The surface that this minibinder covers on its target, a DUF4365 domain-containing protein from Alphaproteobacteria, is made mostly of β-strands and neighbouring loops rich in arginine. All structures here are computed, and every change in binding is a prediction rather than a measurement.

Target sequence: METRPTFPGPSSGQLGTAAEILVACQLMIASGGRLSSYVPLVDADGIDVMIHDKVTHRAIGLQIKSWTFQGAARPQTVQFDIRTSTWRDDPALYLLAVAIDGENARLESAWLLPSGDVHTVARQGRQKMSLAPNHRATSKDRYSAFRMHHMAEVAEALIAAFEA

Starting binder, 83 residues: GSTTVIVTLEGTDNEKDVTVSADSTNDVEADYDIEAIERGDDSITFEVDIEAYPDNEKDGTVTVTLEAENGSTTTVTADVVAN

The two are predicted to dock like this:
């Protein structure tokens, strides 16, 4: 009998796509169906998921950056990179950085930033911006103001922004 | 205080294969940034900038880890001195 082949684990591309789909699904559920998620056919505009609000009829785009933990180890901080040349200051664009428990497919931490606030916390390099938030709930880092603990908080923040 | 260190990570020539994380002692917090400054055949040289947050209450260290997809790692450690 042949044994199953051994794989080294998901690729970074597979993990990134999984994070986008997880966020898209969870926002619909966490909003009680008020928000609808749409995945673009092309990634030309830095938008991974579009979110539409059925009540206000407004929409926003999410750029999603993810870090997926594949075991029990949890470094305090993880880095998310944003390419400067493609980032836009657009009131309809938000950054959602997510830290995911890969074994349970579950959000552990998230940071939701309007596009205009990214530059207030990100470290500017030559061709990219970077964020290095501490995902401990007790952290006092400069990212803590944007911290979300559950997808329901993300949904509530987006709804508040739509109603503003 | 800030610390800038140049390190080389073996095992990749592609930044997309590199993940960056950090741990600290004594709950110290620091910001950090990693920028590739030179690429070899199977290595990348990074400039690592580590800047302590101003309100740390204790002395400690921050260790930044760069990891290639094949499992190769390098680290940078910076001291954080409480004021």

The binder's second strand pairs, backbone to backbone, with target Gln76, Thr77 and Gln79. Its third strand and the loop before it face target Arg123, Arg126, Arg136 and Arg142. Every mutation is in the binder, and each design is built on and compared with the incumbent, the best design so far.

The first design carries Asp33Ser, at a third-strand aspartate that rests against target Arg123. Predicted affinity rises sharply, and this design becomes the incumbent. The serine keeps the contact and adds a hydrogen bond to Arg123. Binder Glu29 and Glu69 gain hydrogen bonds to target Asn134 and the Ser12 backbone, respectively, while binder Tyr53 loses one to the backbone of target Arg142. The aspartate forms no salt bridge here, so a small hydroxyl may simply fit the arginine better.

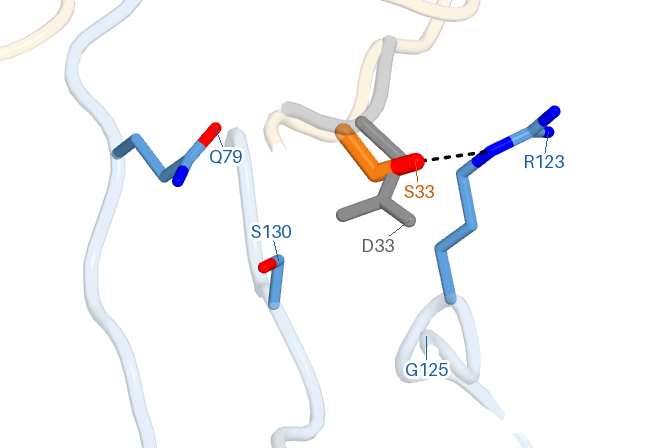
Asp33Ser is shown near target Arg123 and Ser130, with the old side chain in gray, the new one in orange and target residues in blue. Each close-up shows one of several predicted models, with close polar atoms joined by dashes; the text counts only contacts that most of the models share.

Ala22Thr + Glu29Ala alters a second-strand alanine, whose backbone pairs with target Gln76 and Thr77, and a loop glutamate that hydrogen-bonds to target Asn134, Ser139 and the Lys140 backbone. The result is a far poorer predicted binder, with no reliable placement on the target. Crowding of the paired strands or loss of the loop's hydrogen bonds could be responsible.

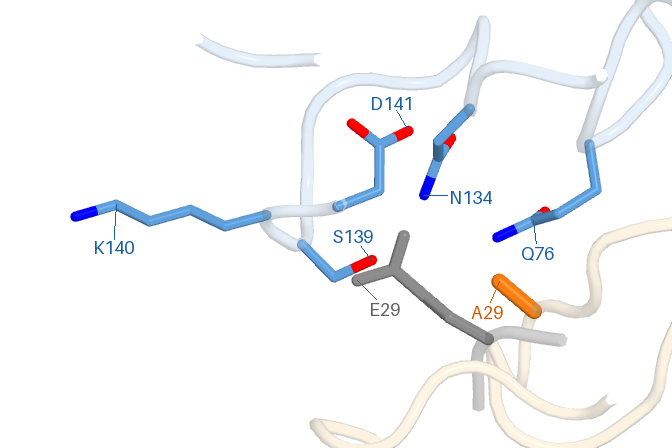
Glu29Ala is shown with target Asn134, Ser139 and Lys140.

Ala22Ser + Asp23Ile changes the same strand-pairing alanine along with its neighbour, which lies against target Pro75 and hydrogen-bonds to the Gln76 backbone. The predicted effect is strongly negative. The modelled complex is too uncertain to yield contacts, and either mutation might disturb the pairing.

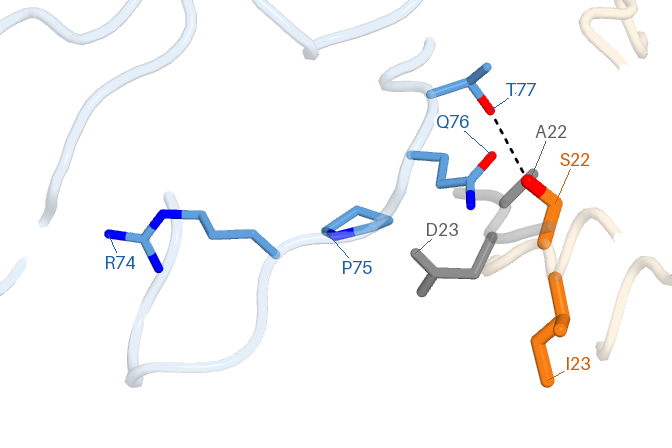
Ala22Ser + Asp23Ile appears beside target Pro75, Gln76 and Thr77.

Ala22Val changes only the alanine that pairs with target Gln76 and Thr77. Predicted affinity falls steeply, and no dependable binding geometry emerges. Valine normally suits a β-strand, so the likely problem is space: its two extra methyl groups may hold the backbones apart.

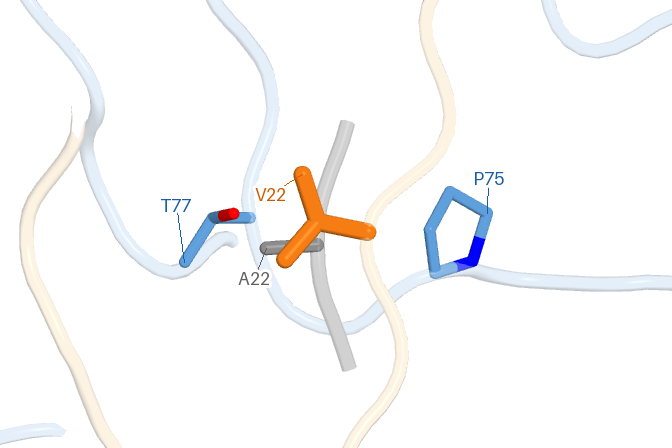
Ala22Val is drawn with target Pro75 and Thr77.

Asp31Glu lengthens a third-strand acid that touches target Arg123 and forms a salt bridge with Arg142. Predicted affinity is essentially unchanged, so the incumbent stays. Glutamate keeps the bridge and trades the Arg123 contact for packing and a hydrogen bond with target Tyr143. The site appears to accept a carboxylate at either reach.

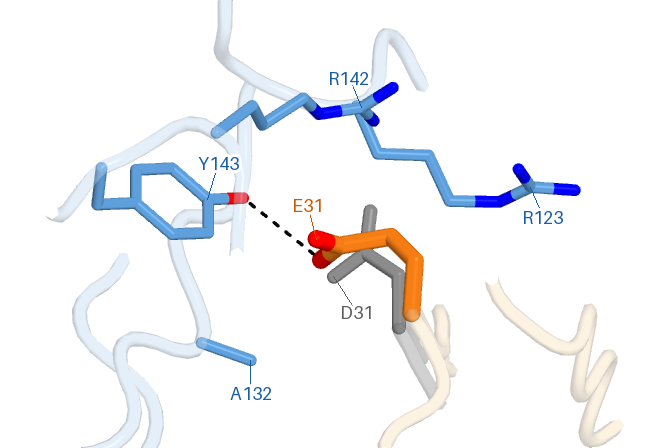
Asp31Glu is shown among target Arg123, Arg142 and Tyr143.

Ala22Gln + Tyr32Val replaces the strand-pairing alanine and a third-strand tyrosine that hydrogen-bonds to target Thr77 and lies against Thr77, Gln79 and Ala132. This is a much poorer predicted binder, whose position on the target is unresolved. Bulk at position 22 could suffice to explain it, as Ala22Val suggests, but the tyrosine's share cannot be separated.

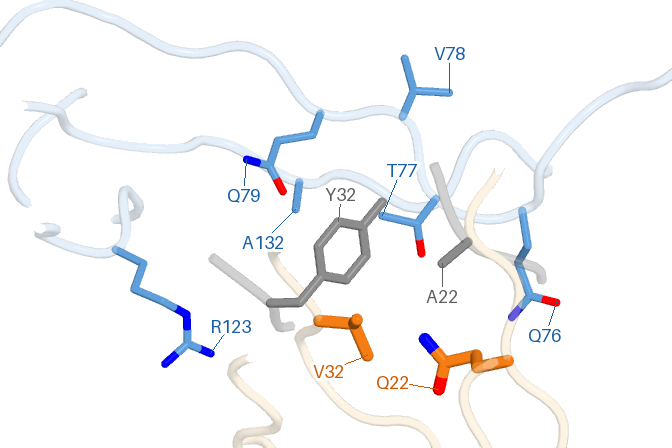
Ala22Gln + Tyr32Val appears with target Gln76, Thr77, Gln79 and Ala132.

With Asp23Leu, a hydrocarbon side chain replaces the aspartate that meets target Pro75 and the Gln76 backbone. Predicted affinity falls. Leucine still leans on the proline but cannot make the hydrogen bond, which suggests that packing alone is not enough here.

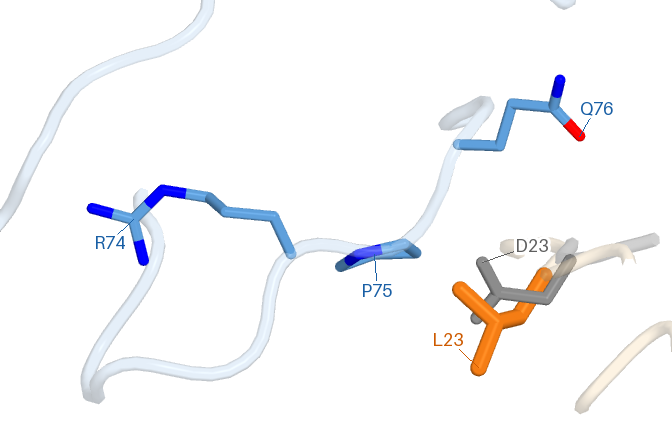
Asp23Leu is drawn beside target Arg74, Pro75 and Gln76.

Asp31Ser + Glu69Trp removes two acids, the first bridging to target Arg142 and touching Arg123, the second reaching from a loop to the backbone of target Ser12. The predicted effect is negative. Neither replacement keeps a consistent contact with the target. The lost salt bridge is a plausible cause, though the loop mutation may contribute.

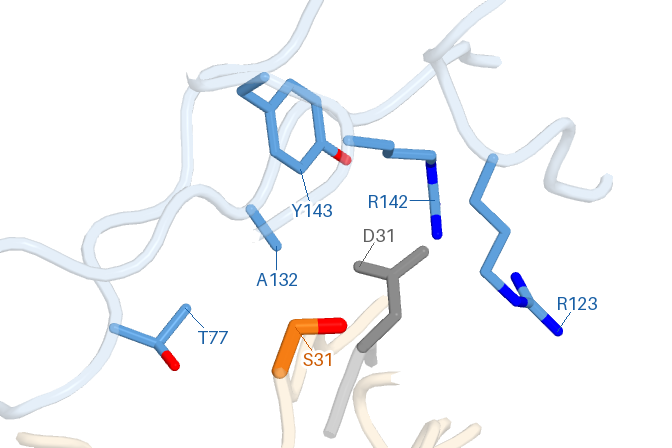
Asp31Ser is shown with target Arg123, Arg142 and Tyr143.

Glu35Met alters a third-strand glutamate that lies along target Arg126 and hydrogen-bonds to the backbone of Arg126 and Gln127. A large fall in predicted affinity follows, leaving no trustworthy model of the complex. Methionine has similar reach but lacks the carboxylate oxygens that probably fasten the binder to this target loop.

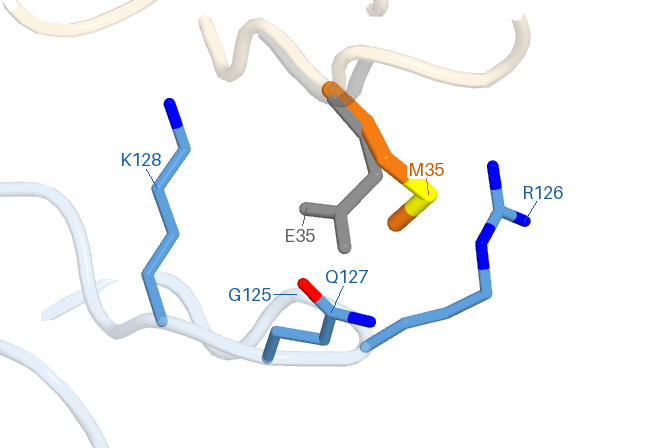
Glu35Met, laid onto the earlier design's pose, appears with target Arg126, Gln127 and Lys128.

Thr19Val + Tyr32Leu changes a second-strand threonine resting on target Trp67 and the tyrosine that contacts target Thr77, Gln79 and Ala132. The predicted effect is neutral, and neither mutation is kept. Valine still meets Trp67, and leucine covers Thr77 and Ala132 without the hydrogen bond. The tyrosine hydroxyl may therefore be dispensable, although the valine or a new salt bridge from binder Glu35 to target Arg126 could mask a cost.

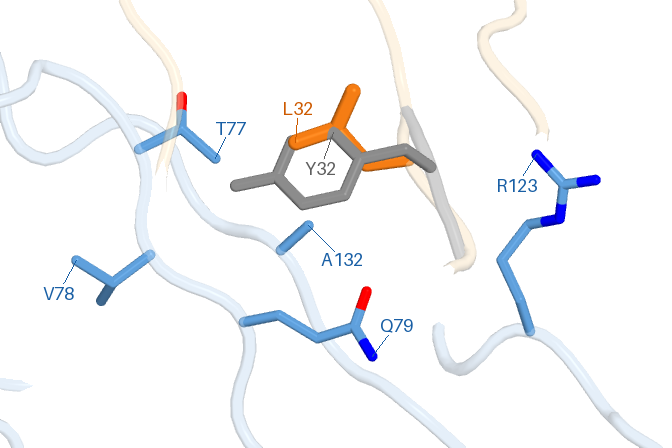
Tyr32Leu is drawn with target Thr77, Gln79 and Ala132.

Tyr53Asn shortens a loop residue that sits against target Asp141. The design is a poorer predicted binder. Asparagine only grazes target Lys140 and Asp141, and binder Glu29 loses its hydrogen bond to target Asn134. The aromatic ring probably supplies the reach and surface needed to meet this loop.

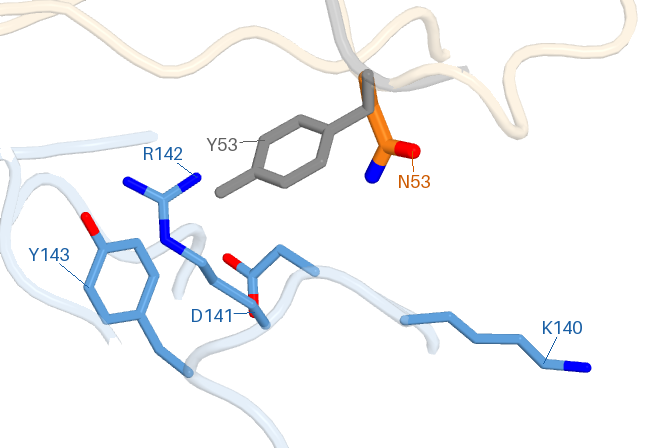
Tyr53Asn is shown near target Lys140, Asp141 and Arg142.

Thr19Arg puts a long, positively charged side chain in place of the threonine on target Trp67. Predicted affinity rises, giving a new incumbent that carries both Arg19 and Ser33. Arginine retains the tryptophan contact and adds a hydrogen bond to the backbone of target Thr68. Its length likely lets it lie along the ring while reaching a carbonyl that threonine cannot.

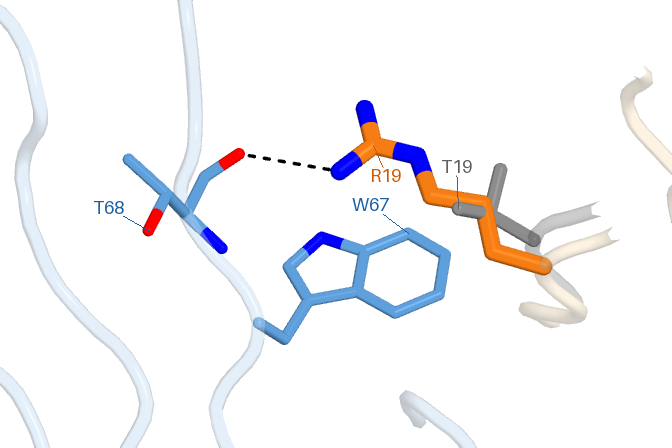
Thr19Arg appears beside target Trp67 and Thr68.

Asp23Asn neutralizes an aspartate that, in this incumbent, touches target Pro75 and forms a salt bridge with Arg136. Predicted affinity holds about level, and the aspartate is retained. Asparagine keeps the proline contact and hydrogen-bonds to the backbone of target Gln76. Set beside the leucine result, this suggests that hydrogen bonding matters more here than charge.

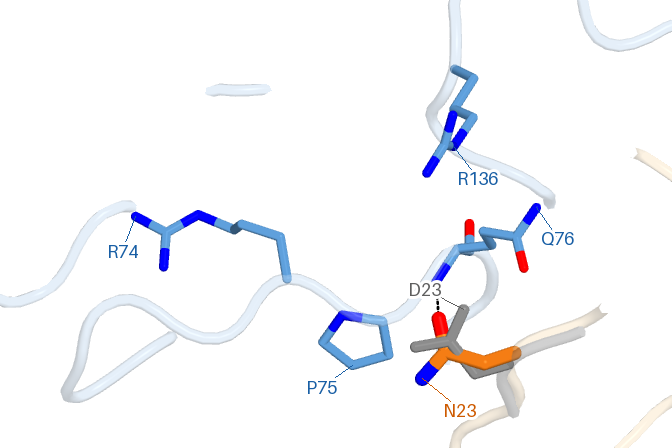
Asp23Asn is drawn with target Pro75, Gln76 and Arg136.

In Asp31Leu, the residue replaced is the acid now bridging to both target Arg123 and Arg142. Predicted affinity falls. Leucine touches Arg123 but forms neither bridge, and binder Glu29 and Tyr32 also lose contacts. A nonpolar group seems a poor partner for two arginines, consistent with the tolerance for glutamate.

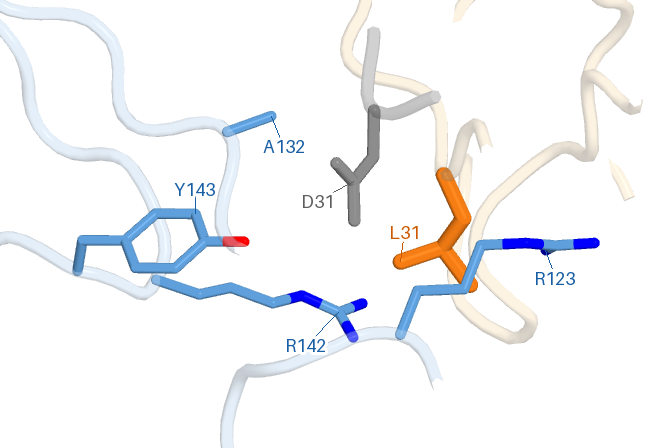
Asp31Leu is shown among target Arg123, Arg142 and Tyr143.

Ile34Trp enlarges a third-strand residue whose backbone hydrogen-bonds to target Lys128. The predicted effect is negative. Tryptophan lies against the lysine, but the backbone bond disappears, as do contacts from binder Glu29 to target Ser139 and Lys140. The large ring may shift the binder away from its polar partners.

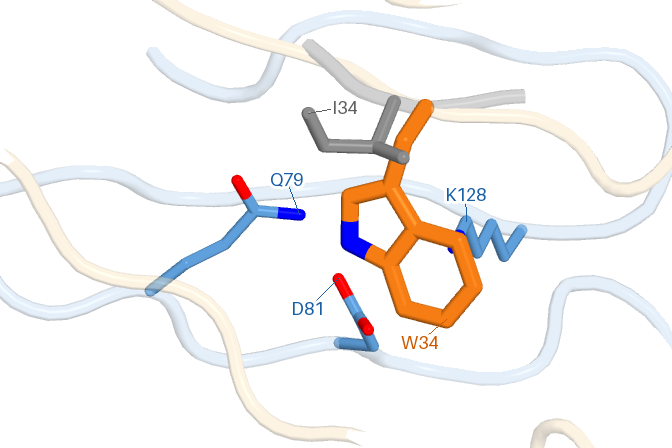
Ile34Trp appears with target Gln79, Asp81 and Lys128.

Asp23Val puts a branched, nonpolar residue where the aspartate meets target Pro75 and Arg136. This makes a poorer predicted binder. Valine keeps only the proline contact, and binder Glu29 and Tyr32 lose some of theirs. As with leucine, the likely shortcoming is the absence of a polar group.

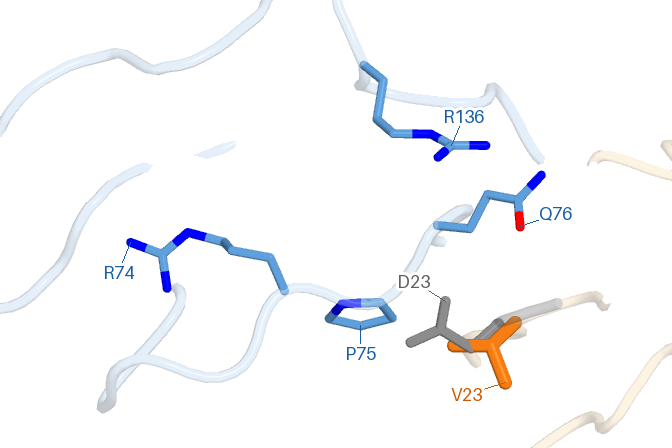
Asp23Val is drawn beside target Pro75, Gln76 and Arg136.

Ala22Gly + Ile34Ala trims two residues that hydrogen-bond through their backbones, the first to target Gln76 and Thr77, the second to target Lys128. Predicted affinity rises, and the design becomes the incumbent. Glycine preserves the strand pairing, while the backbone of binder Ala34 keeps its bond and adds one to target Gln79. Binder Asp31 also engages target Tyr143, although Ser33 loses its hydrogen bond to target Arg123. Smaller side chains may let the chains settle closer, but neither mutation can be credited alone.

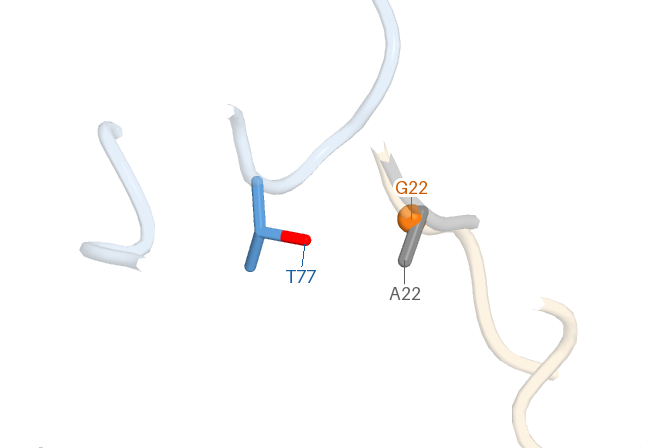
Ala22Gly is shown next to target Thr77.

The best design overall is thus Thr19Arg + Ala22Gly + Asp33Ser + Ile34Ala, a far better predicted binder than the start, with a confidently modelled interface.

Its sequence: GSTTVIVTLEGTDNEKDVRVSGDSTNDVEADYSAEAIERGDDSITFEVDIEAYPDNEKDGTVTVTLEAENGSTTTVTADVVAN

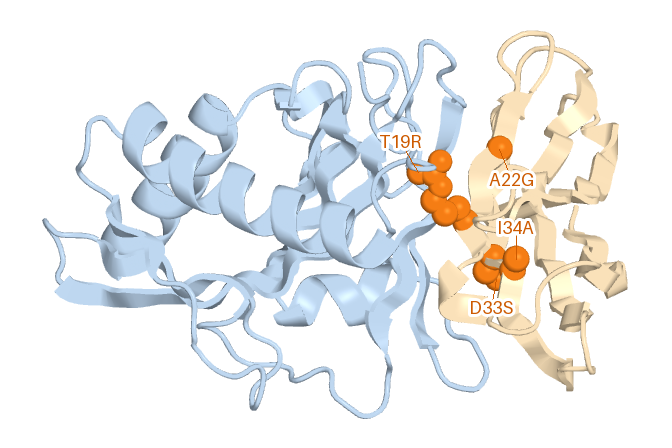
The whole final complex is shown with the target in pale blue, the binder in pale orange and side chains that differ from the start as orange spheres.

Against this target, the predictions favor a binder whose backbone can approach closely. Binder positions 20 and 22 pair with the target stretch from Gln76 to Gln79, and position 22 is best kept as alanine or glycine: every design with something larger there has much lower predicted affinity, though only valine is tested alone. At position 34, alanine is favored in combination with Gly22, and tryptophan is disfavored.

Around this pairing, the predictions favor arginine at binder position 19, over target Trp67, and serine at 33, beside target Arg123. They also favor an acid at 31 for target Arg142, glutamate at 35 for the target's Arg126 loop, and aspartate or asparagine at 23. Tyrosine at 53 and tyrosine, or perhaps leucine, at 32 supply packing. The changes to avoid are added bulk where the binder's backbone meets the target and nonpolar replacements for the polar side chains at 23, 31 and 35.